Side-chain replacements in a minibinder against a tail fiber protein

A phenylalanine near the C-terminus of the target, a tail fiber protein, is the lone aromatic residue in a largely helical site rich in charged and small side chains. The binder is a 77-residue miniprotein with three helices. All structures and binding effects described here come from computation, not from measurement.

Target sequence: MAQISITRALAEVKSLNDRIEKATRQAVFATVTVGGKTTNGQDLQTATNQLKANLQSVQDLIARRQAVKTAIIRSNAVATVTINGKTLTVAEAIERKGSIDKERALMSVLQTQLGQVRSVVERNNVQMQGRIDTMLQAAVGKERKATEEELEAISKPYTASNVTAPLDPNGLEAVILKMEADINGFLFEVDFALSEANAKTLIEA

Starting binder: SNDKNGEFYKYIRFLRRRYRGASRSIRRDVDQMFRIYDRIDDAADRAGSELTDAEYNREFDRAIDEFERVEARVLRQ

Co-folded model of the target and the binder:
């Protein structure tokens, strides 16, 4: 086993994937004989040895790939990066990166619901004010201004029973802003932090 | 076979994005990383047919040694 960077290990995994796929598709692992002879003129013992070597070679490539990938996984569990002022293991950073779509999906729904709530509140209260204005006009007529006492006597009890207000105990505007800042700060740094860690971290593989 | 969804290729592509605004020298180094990737991909395609395992290993080691030298220059920025 040798010490190699994670970057070199990733290149080896790429190459092993290609070699395994090619060999699996193209290598011969069994054939036939006719009258005790090969059908292509090859010496029987040579053909036998080649069939055995072909299978062993692919199995060795698969075992090597597993060993390299396992070494990367073990390193990721202990090596650390600092992202947005917080220290994570490499594994934790990769996991958060892979689950970021769940965080975005929640943020999108929060934005939609907050917008809908604000729209309903605005629309309903404009309509309520229109009804108050109609009630005032019916009580005092168009030709004079309602006094402050007349305005309060009609609008205050009606508003108390008819005003629309948001029910937002979580404070979604602040939650959304924080989520956006955290997600953007993480995504801004994560790929560079992981790349730097991969170039500098050595593993036994 | 050219796996552009693999982690090694994605890393090089990230470096191209990261250093888009860097000097011409650094951008040329990142372009060289893609050429080295192509050399590794070509060697993997030839392994087991045109190349013995030993020949393949030598070509892979040469290519990745060069990649690491170029990488060190890029990351020093």
């Amino acid at each position: 086993m040798a010490q190699i960077s994670i970057t070199r290990a990733l290149a080896e995994v790429k190459s092993l994937n290609d070699r395994i796929e090619k060999a699996t598709r193209q290598a011969v692992f069994a054939t036939v004989t006719v009258g005790g002879k090969t059908t292509n003129g090859q010496d029987l013992q040579t053909a036998t040895n080649q069939l055995k070597a072909n299978l062993q070679s692919v199995q060795d490539l698969i075992a090597r790939r597993q060993a390299v990938k396992t070494a990367i996984i073990r390193s990721n569990a202990v090596a650390t990066v600092t992202i947005n002022g917080k220290t994570l293991t490499v594994a934790e950073a990769i996991e958060r990166k892979g689950s970021i779509d769940k965080e975005r999906a929640l943020m999108s729904v929060l934005q939609t619901q907050l917008g809908q709530v604000r729209s309903v509140v605005e629309r309903n209260n404009v309509q309520m004010q229109g009804r108050i204005d109609t009630m005032l006009q019916a009580a005092v007529g168009k030709e004079r201004k309602a006094t402050e006492e007349e305005l309060e006597a009609i609008s205050k009890p009606y508003t108390a029973s008819n005003v629309t207000a948001p029910l937002d105990p979580n404070g979604l505007e602040a939650v959304i802003l924080k989520m956006e800042a955290d997600i953007n700060g993480f995504l801004f740094e994560v790929d560079f932090a992981l790349s730097e860690a991969n170039a500098k971290t050595l593993i036994e593989a | 076979s050219n796996d552009k969804n693999g982690e090694f290729y994605k890393y090089i592509r990230f470096l191209r994005r990261r250093y888009r605004g860097a000097s011409r020298s650094i951008r040329r180094d990142v372009d060289q990383m893609f050429r080295i990737y192509d050399r590794i991909d070509d060697a993997a395609d030839r392994a087991g047919s045109e190349l013995t395992d030993a020949e393949y290993n030598r070509e892979f080691d040469r290519a990745i040694d060069e990649f690491e030298r170029v990488e060190a220059r890029v990351l020093r920025q």

At the start, binder helix 1 lays Phe14 against target Asp191, Phe192 and Ser195. Most of the remaining interface follows the target helix running from Thr7 to Lys22, where Arg8, Lys14 and Arg19 form salt bridges with acidic binder residues. Each mutant is made from and compared with the reference, the best design so far, which is initially the starting binder.

The first mutant combines D45S in helix 2 with E71S in helix 3 and is predicted to bind more weakly. Binder Ser45 keeps the backbone hydrogen bond that aspartate makes to target Lys22, but Ser71 loses the glutamate's hydrogen bond and packing with target Thr7. Around target Lys14, binder Asp3 gains packing, while Asp41 loses it and Ser1 gives up its backbone hydrogen bond. Serine may be too short to reach Thr7, though neither replacement is tested alone. The reference stands.

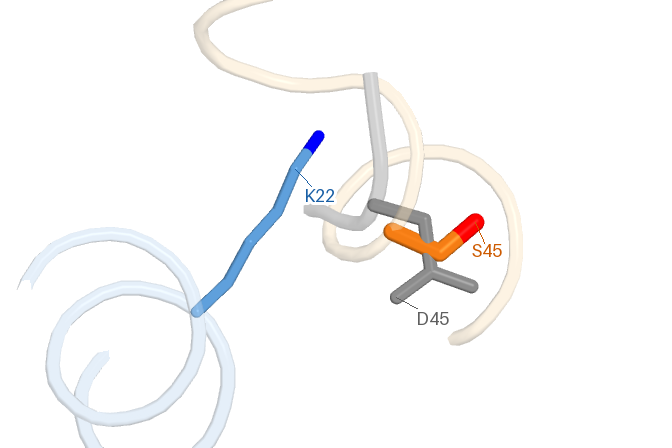
D45S beside target Lys22, with the old side chain in gray, the new one in orange and the target in blue. Dashes in these pictures mark polar contacts in a single prediction; a bond that most other predictions lack is treated as absent in the text.

D41E in helix 2, together with A47S in the following loop, is expected to hurt binding greatly. In the reference, binder Asp41 packs and forms a salt bridge with target Lys14, close to the like charge of target Asp18. Binder Ala47 rests against target Arg19 and makes a backbone hydrogen bond to Lys22. The mutant cannot be placed reliably on the target, so its contacts are unknown. A longer acid might fit poorly between Lys14 and Asp18, but this pair alone cannot show that. Both replacements are dropped.

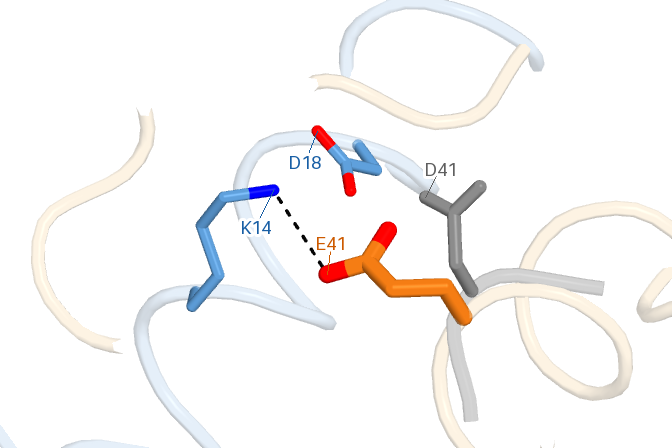
D41E with target Lys14 and Asp18.

I40M, in helix 2, leaves predicted binding about the same. The isoleucine only grazes target Lys14 and Ser15, and the more flexible methionine grazes target Ala11 instead. Elsewhere, binder Ser1 loses its backbone hydrogen bond to Lys14, and binder Ile64 and Phe67 stop packing against target Ala11 and Thr7, respectively. The contacts do not explain why these losses cost so little. Ile40 stays.

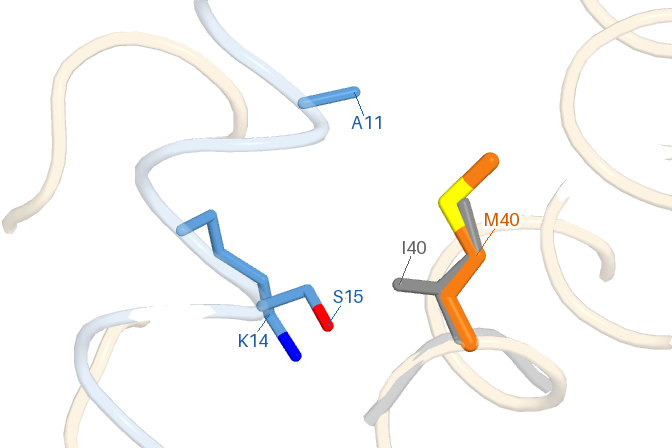
I40M with target Ala11, Lys14 and Ser15.

With R46K, also in helix 2, no real change in binding is expected. Arginine and lysine both carry a positive charge, and each makes only glancing contact with target Lys22, which suggests a peripheral position. The hydrogen bond from binder Ser1 to target Asp18 and the packing of binder Phe14 against target Ser195 disappear without evident cost. The replacement is not kept.

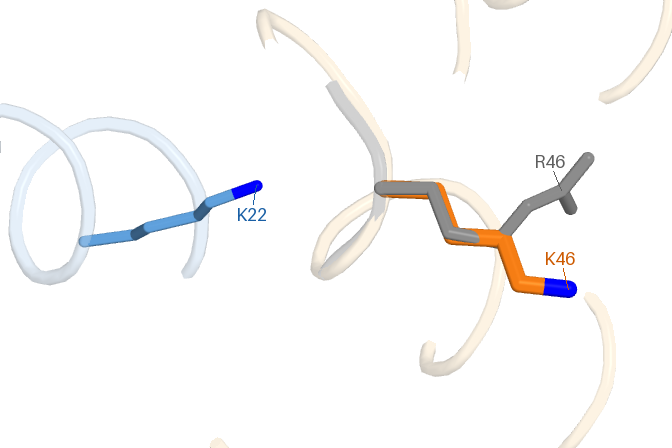
R46K beside target Lys22.

The I64L mutant, altered in helix 3, is predicted to bind more tightly. Leucine sits against target Arg8 and Ala11 just as isoleucine does, and the only other change is that binder Glu71 stops packing against target Thr7. The contacts therefore do not account for the gain. Leucine branches farther from the backbone and generally suits a helix better, so it may steady helix 3 or fit more comfortably over the alanine methyl and the arginine's hydrocarbon stem. This mutant becomes the reference.

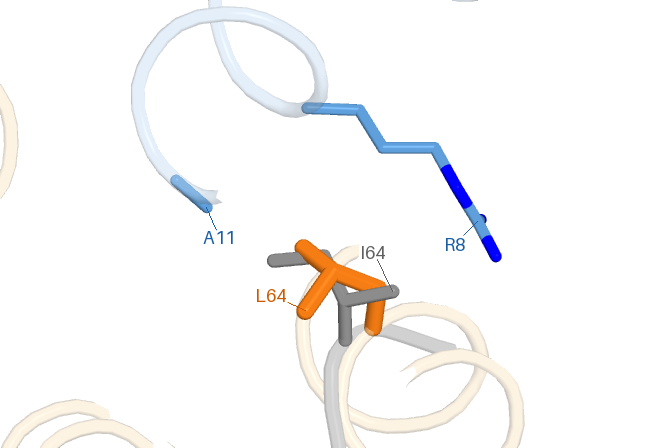
I64L with target Arg8 and Ala11.

F67Y, about a turn farther along helix 3, is expected to hurt binding severely. Binder Phe67 lays its ring against target Thr7, whereas the tyrosine mutant has no dependable bound arrangement. Since the only addition is a hydroxyl, a plausible reading is that the ring tip lies where there is no room or no hydrogen-bond partner for it, either at the interface or within the binder. Phe67 is retained.

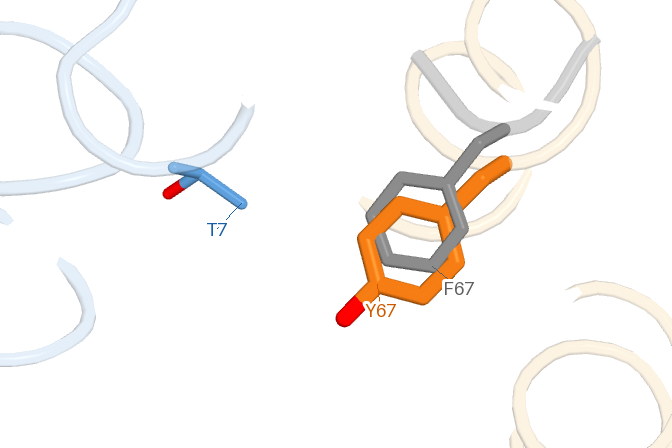
F67Y beside target Thr7.

D45E makes no appreciable difference to predicted binding. Glutamate preserves both the negative charge at this helix 2 position and the hydrogen bond to target Lys22. That bond involves the backbone, which probably explains why it survives with aspartate, serine and glutamate alike. The reference keeps Asp45.

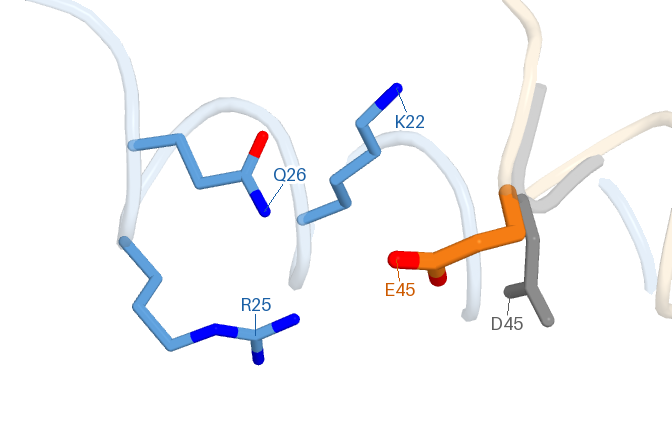
D45E with target Lys22, Arg25 and Gln26.

A mutant carrying F60W and D65L, both in helix 3, is predicted to bind far more weakly. In the reference, binder Phe60 covers target Ala11, Glu12 and Ser15, and binder Asp65 forms a salt bridge with target Arg8. The modelled mutant complex is too uncertain to interpret. Tryptophan may be too bulky for the patch that phenylalanine occupies, and leucine cannot pair with arginine's charge. Either or both could be responsible, and neither is carried forward.

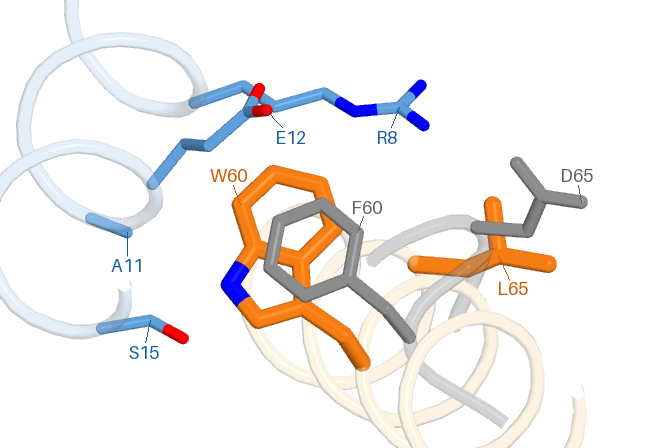
F60W and D65L with target Arg8, Ala11, Glu12 and Ser15.

A47Q, in the loop between helices 2 and 3, is expected to hurt binding by a large margin. The backbone hydrogen bond to target Lys22 remains, but glutamine does not reproduce alanine's packing against target Arg19. The losses spread to other binder residues: Ser49 no longer hydrogen-bonds to Lys22, Asp53 loses its salt bridge with Arg19, and Asp41 stops packing against target Lys14. The long side chain seems to keep the loop from settling against the target helix. Ala47 stays.

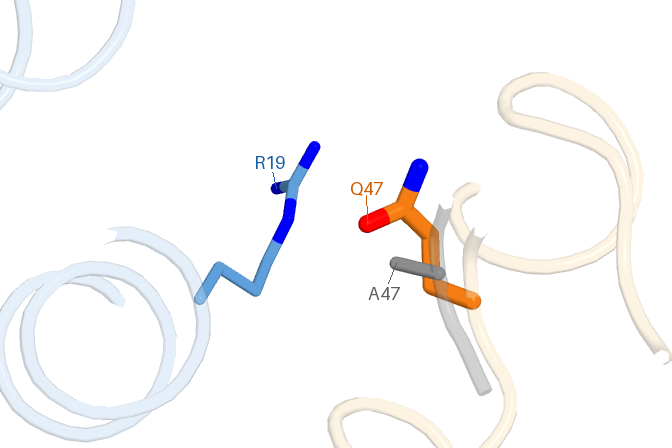
A47Q beside target Arg19.

Y56H, in helix 3, is expected to help binding. Tyrosine hydrogen-bonds to target Ser15 and lies against target Arg19. Histidine does both and adds a hydrogen bond to Arg19, while binder Ile40 now packs against target Lys14. A neutral imidazole can donate a hydrogen bond at one nitrogen and accept at the other, which may suit a place between serine and arginine, and its smaller size may let the helices sit closer. The new reference carries I64L and Y56H.

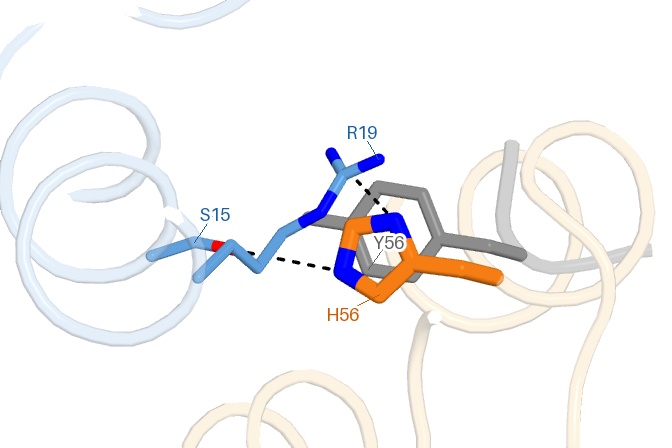
Y56H with target Ser15 and Arg19.

The loop replacements A47S and S49T together give about the same predicted binding as the reference. Binder Ser47 keeps alanine's packing against target Arg19 and its backbone hydrogen bond to target Lys22, and adds a hydrogen bond to Arg19. Binder Thr49 bonds to Lys22 as serine does. The extra bond brings no clear benefit, perhaps because it only displaces bonds to water, and the pair is not adopted. Serine's acceptability here, although in a newer reference, points to D41E as the likelier problem in the earlier D41E and A47S mutant.

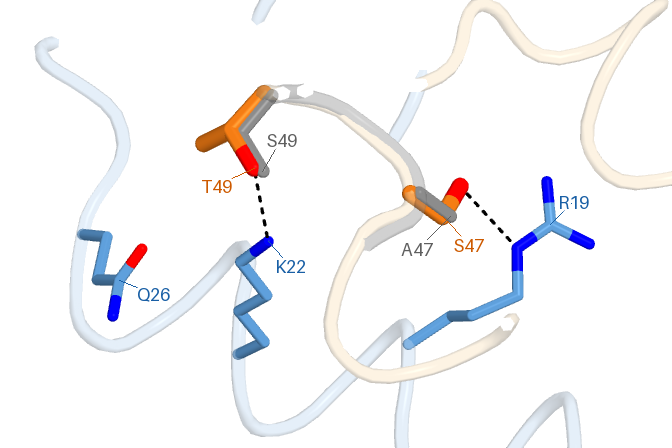
A47S and S49T with target Arg19, Lys22 and Gln26.

D3N, in the binder's N-terminal loop, is expected neither to help nor to hurt. Aspartate brushes target Lys14 and Asn17, and asparagine brushes target Lys14 and Asp18. With so little contact either way, the charge at this position appears to matter little. The reference is unchanged.

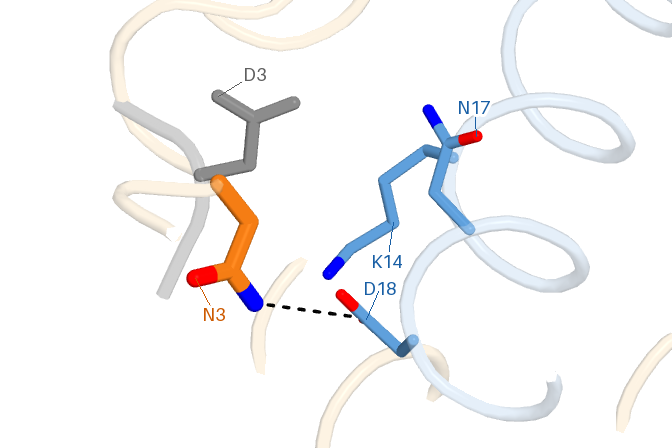
D3N with target Lys14, Asn17 and Asp18.

Pairing D41E in helix 2 with E68L in helix 3 gives a mutant predicted to bind much more weakly. Both original residues form salt bridges, binder Asp41 with target Lys14 and binder Glu68 with target Arg8. No trustworthy placement emerges for the mutant. Both mutants containing D41E fare very badly, which adds to the suspicion that the length of this acid matters even when its charge is conserved. However, E68L removes a charge partner of Arg8 and could do harm by itself. Both are discarded.

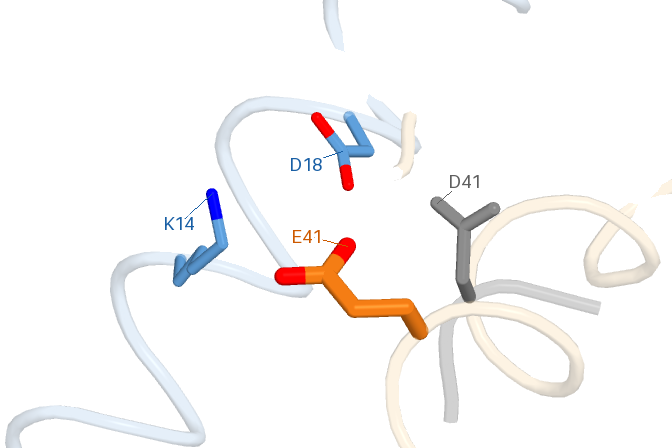
D41E shown against target Lys14 and Asp18.

I40E in helix 2 and L64Q in helix 3 are together expected to hurt binding greatly. In the reference, binder Ile40 rests against target Lys14, and binder Leu64 against target Arg8 and Ala11. The mutant's position on the target is too uncertain to assign new contacts. Both replacements put polar groups where hydrocarbon provides the packing, and the cost of burying them may outweigh any attraction between the glutamate and Lys14. Their effects cannot be separated, and the reference keeps both hydrophobic residues.

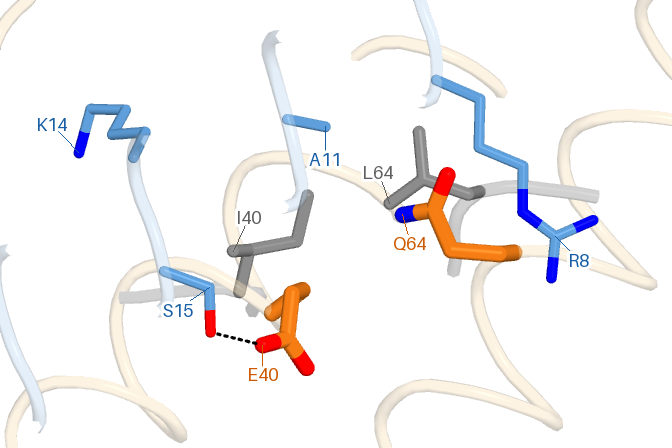
L64Q and I40E with target Arg8, Ala11, Lys14 and Ser15.

S49T on its own leaves predicted binding essentially level. Threonine offers a hydroxyl as serine does, and the hydrogen bond from this loop position to target Lys22 persists. The added methyl seems to be tolerated without contributing, in agreement with the A47S and S49T mutant. Ser49 remains.

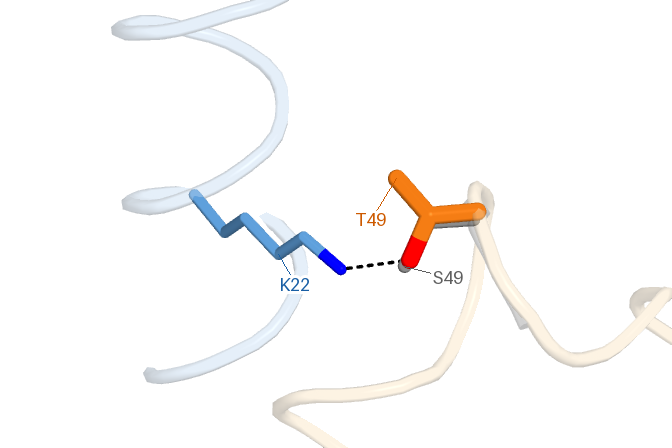
S49T beside target Lys22.

With R18Y in helix 1 and L75F in helix 3, the binder is predicted to bind more tightly. Binder Arg18 and Leu75 only skim target Phe192, with Leu75 also just reaching target Ala199. Now Tyr18 packs against Phe192, and Phe75 spreads across target Phe192, Ser195, Glu196 and Ala199. Elsewhere, binder Ile40 gains packing with target Ala11 and binder Glu71 both hydrogen-bonds and packs with target Thr7, while binder Phe8 loses its packing there. The rings probably help by covering the target's phenylalanine and its small neighbors, although neither replacement can be credited separately. Both join I64L and Y56H in the reference.

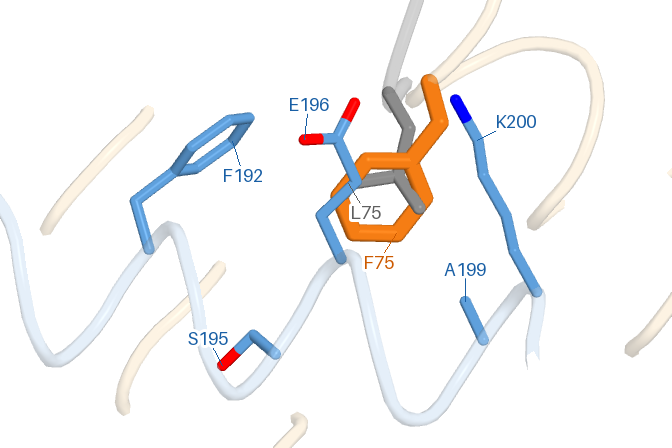
L75F with target Phe192, Ser195, Glu196, Ala199 and Lys200.

A44G, in helix 2, is predicted to bind about as well as the reference. Alanine lightly touches target Ser15, Asp18, Arg19 and Lys22, and glycine keeps only the faint contacts with Arg19 and Lys22. Binder Ile40 also loses its packing against target Ala11. The methyl group apparently adds little to the interface, but removing it offers no advantage, so Ala44 is kept.

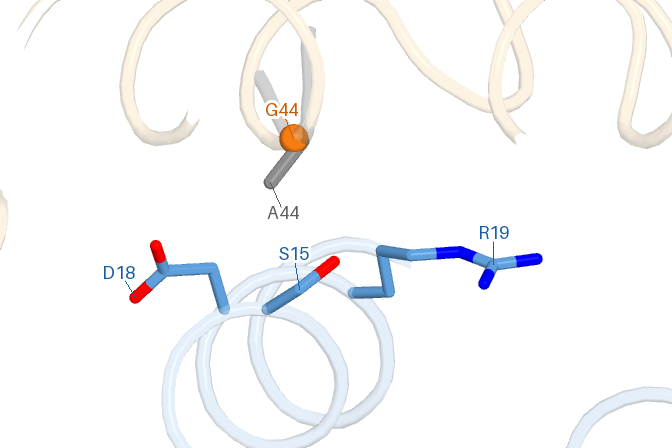
A44G with target Ser15, Asp18 and Arg19.

The best design overall carries R18Y, Y56H, I64L and L75F. It is predicted to bind far more tightly than the starting binder, and its interface is modelled with confidence.

Final binder: SNDKNGEFYKYIRFLRRYYRGASRSIRRDVDQMFRIYDRIDDAADRAGSELTDAEHNREFDRALDEFERVEARVFRQ

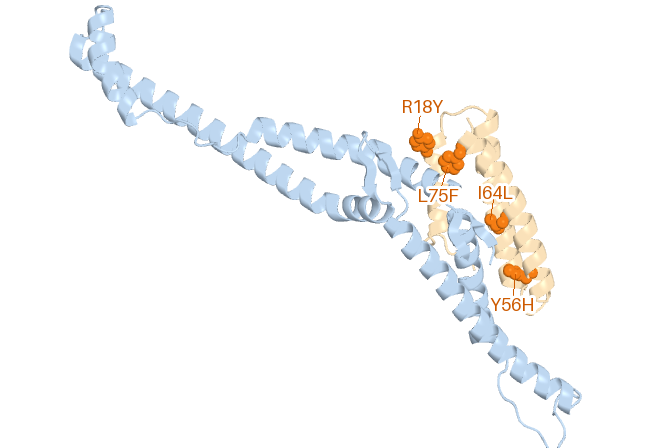
The whole final complex, with the target in pale blue, the binder in pale orange and the side chains of R18Y, Y56H, I64L and L75F as orange spheres.

For this target, the predictions favor a binder that covers the uncharged patches with closely fitting hydrophobic side chains. Around target Phe192 and Ser195, that means aromatic rings: binder Tyr11 and Phe14, extended by the Tyr18 and Phe75 pair. Along target Thr7, Leu10 and Ala11, it means binder Phe8, Ile40, Phe60, Leu64 and Phe67, with leucine preferred to isoleucine at position 64 and phenylalanine strongly preferred to tyrosine at 67.

Around that packing, the predictions favor acidic and hydrogen-bonding partners for the target's basic residues. Binder Asp61, Asp65 and Glu68 meet target Arg8, binder Asp41 meets target Lys14, and binder Asp53 meets target Arg19. Histidine at binder position 56 links target Ser15 and Arg19, and binder Glu71 reaches target Thr7. The loop beside target Lys22 does best with a small residue at 47, alanine or serine, and accepts serine or threonine at 49.

The clearest things to avoid are a long side chain such as glutamine at binder position 47 and a ring hydroxyl at 67. Paired replacements also argue, less directly, against lengthening Asp41, enlarging Phe60, making positions 40 and 64 polar, shortening Glu71, or trading the acids around target Arg8 for leucine. The modest changes tried at binder positions 3, 44, 46 and 49, like D45E, offer no predicted gain.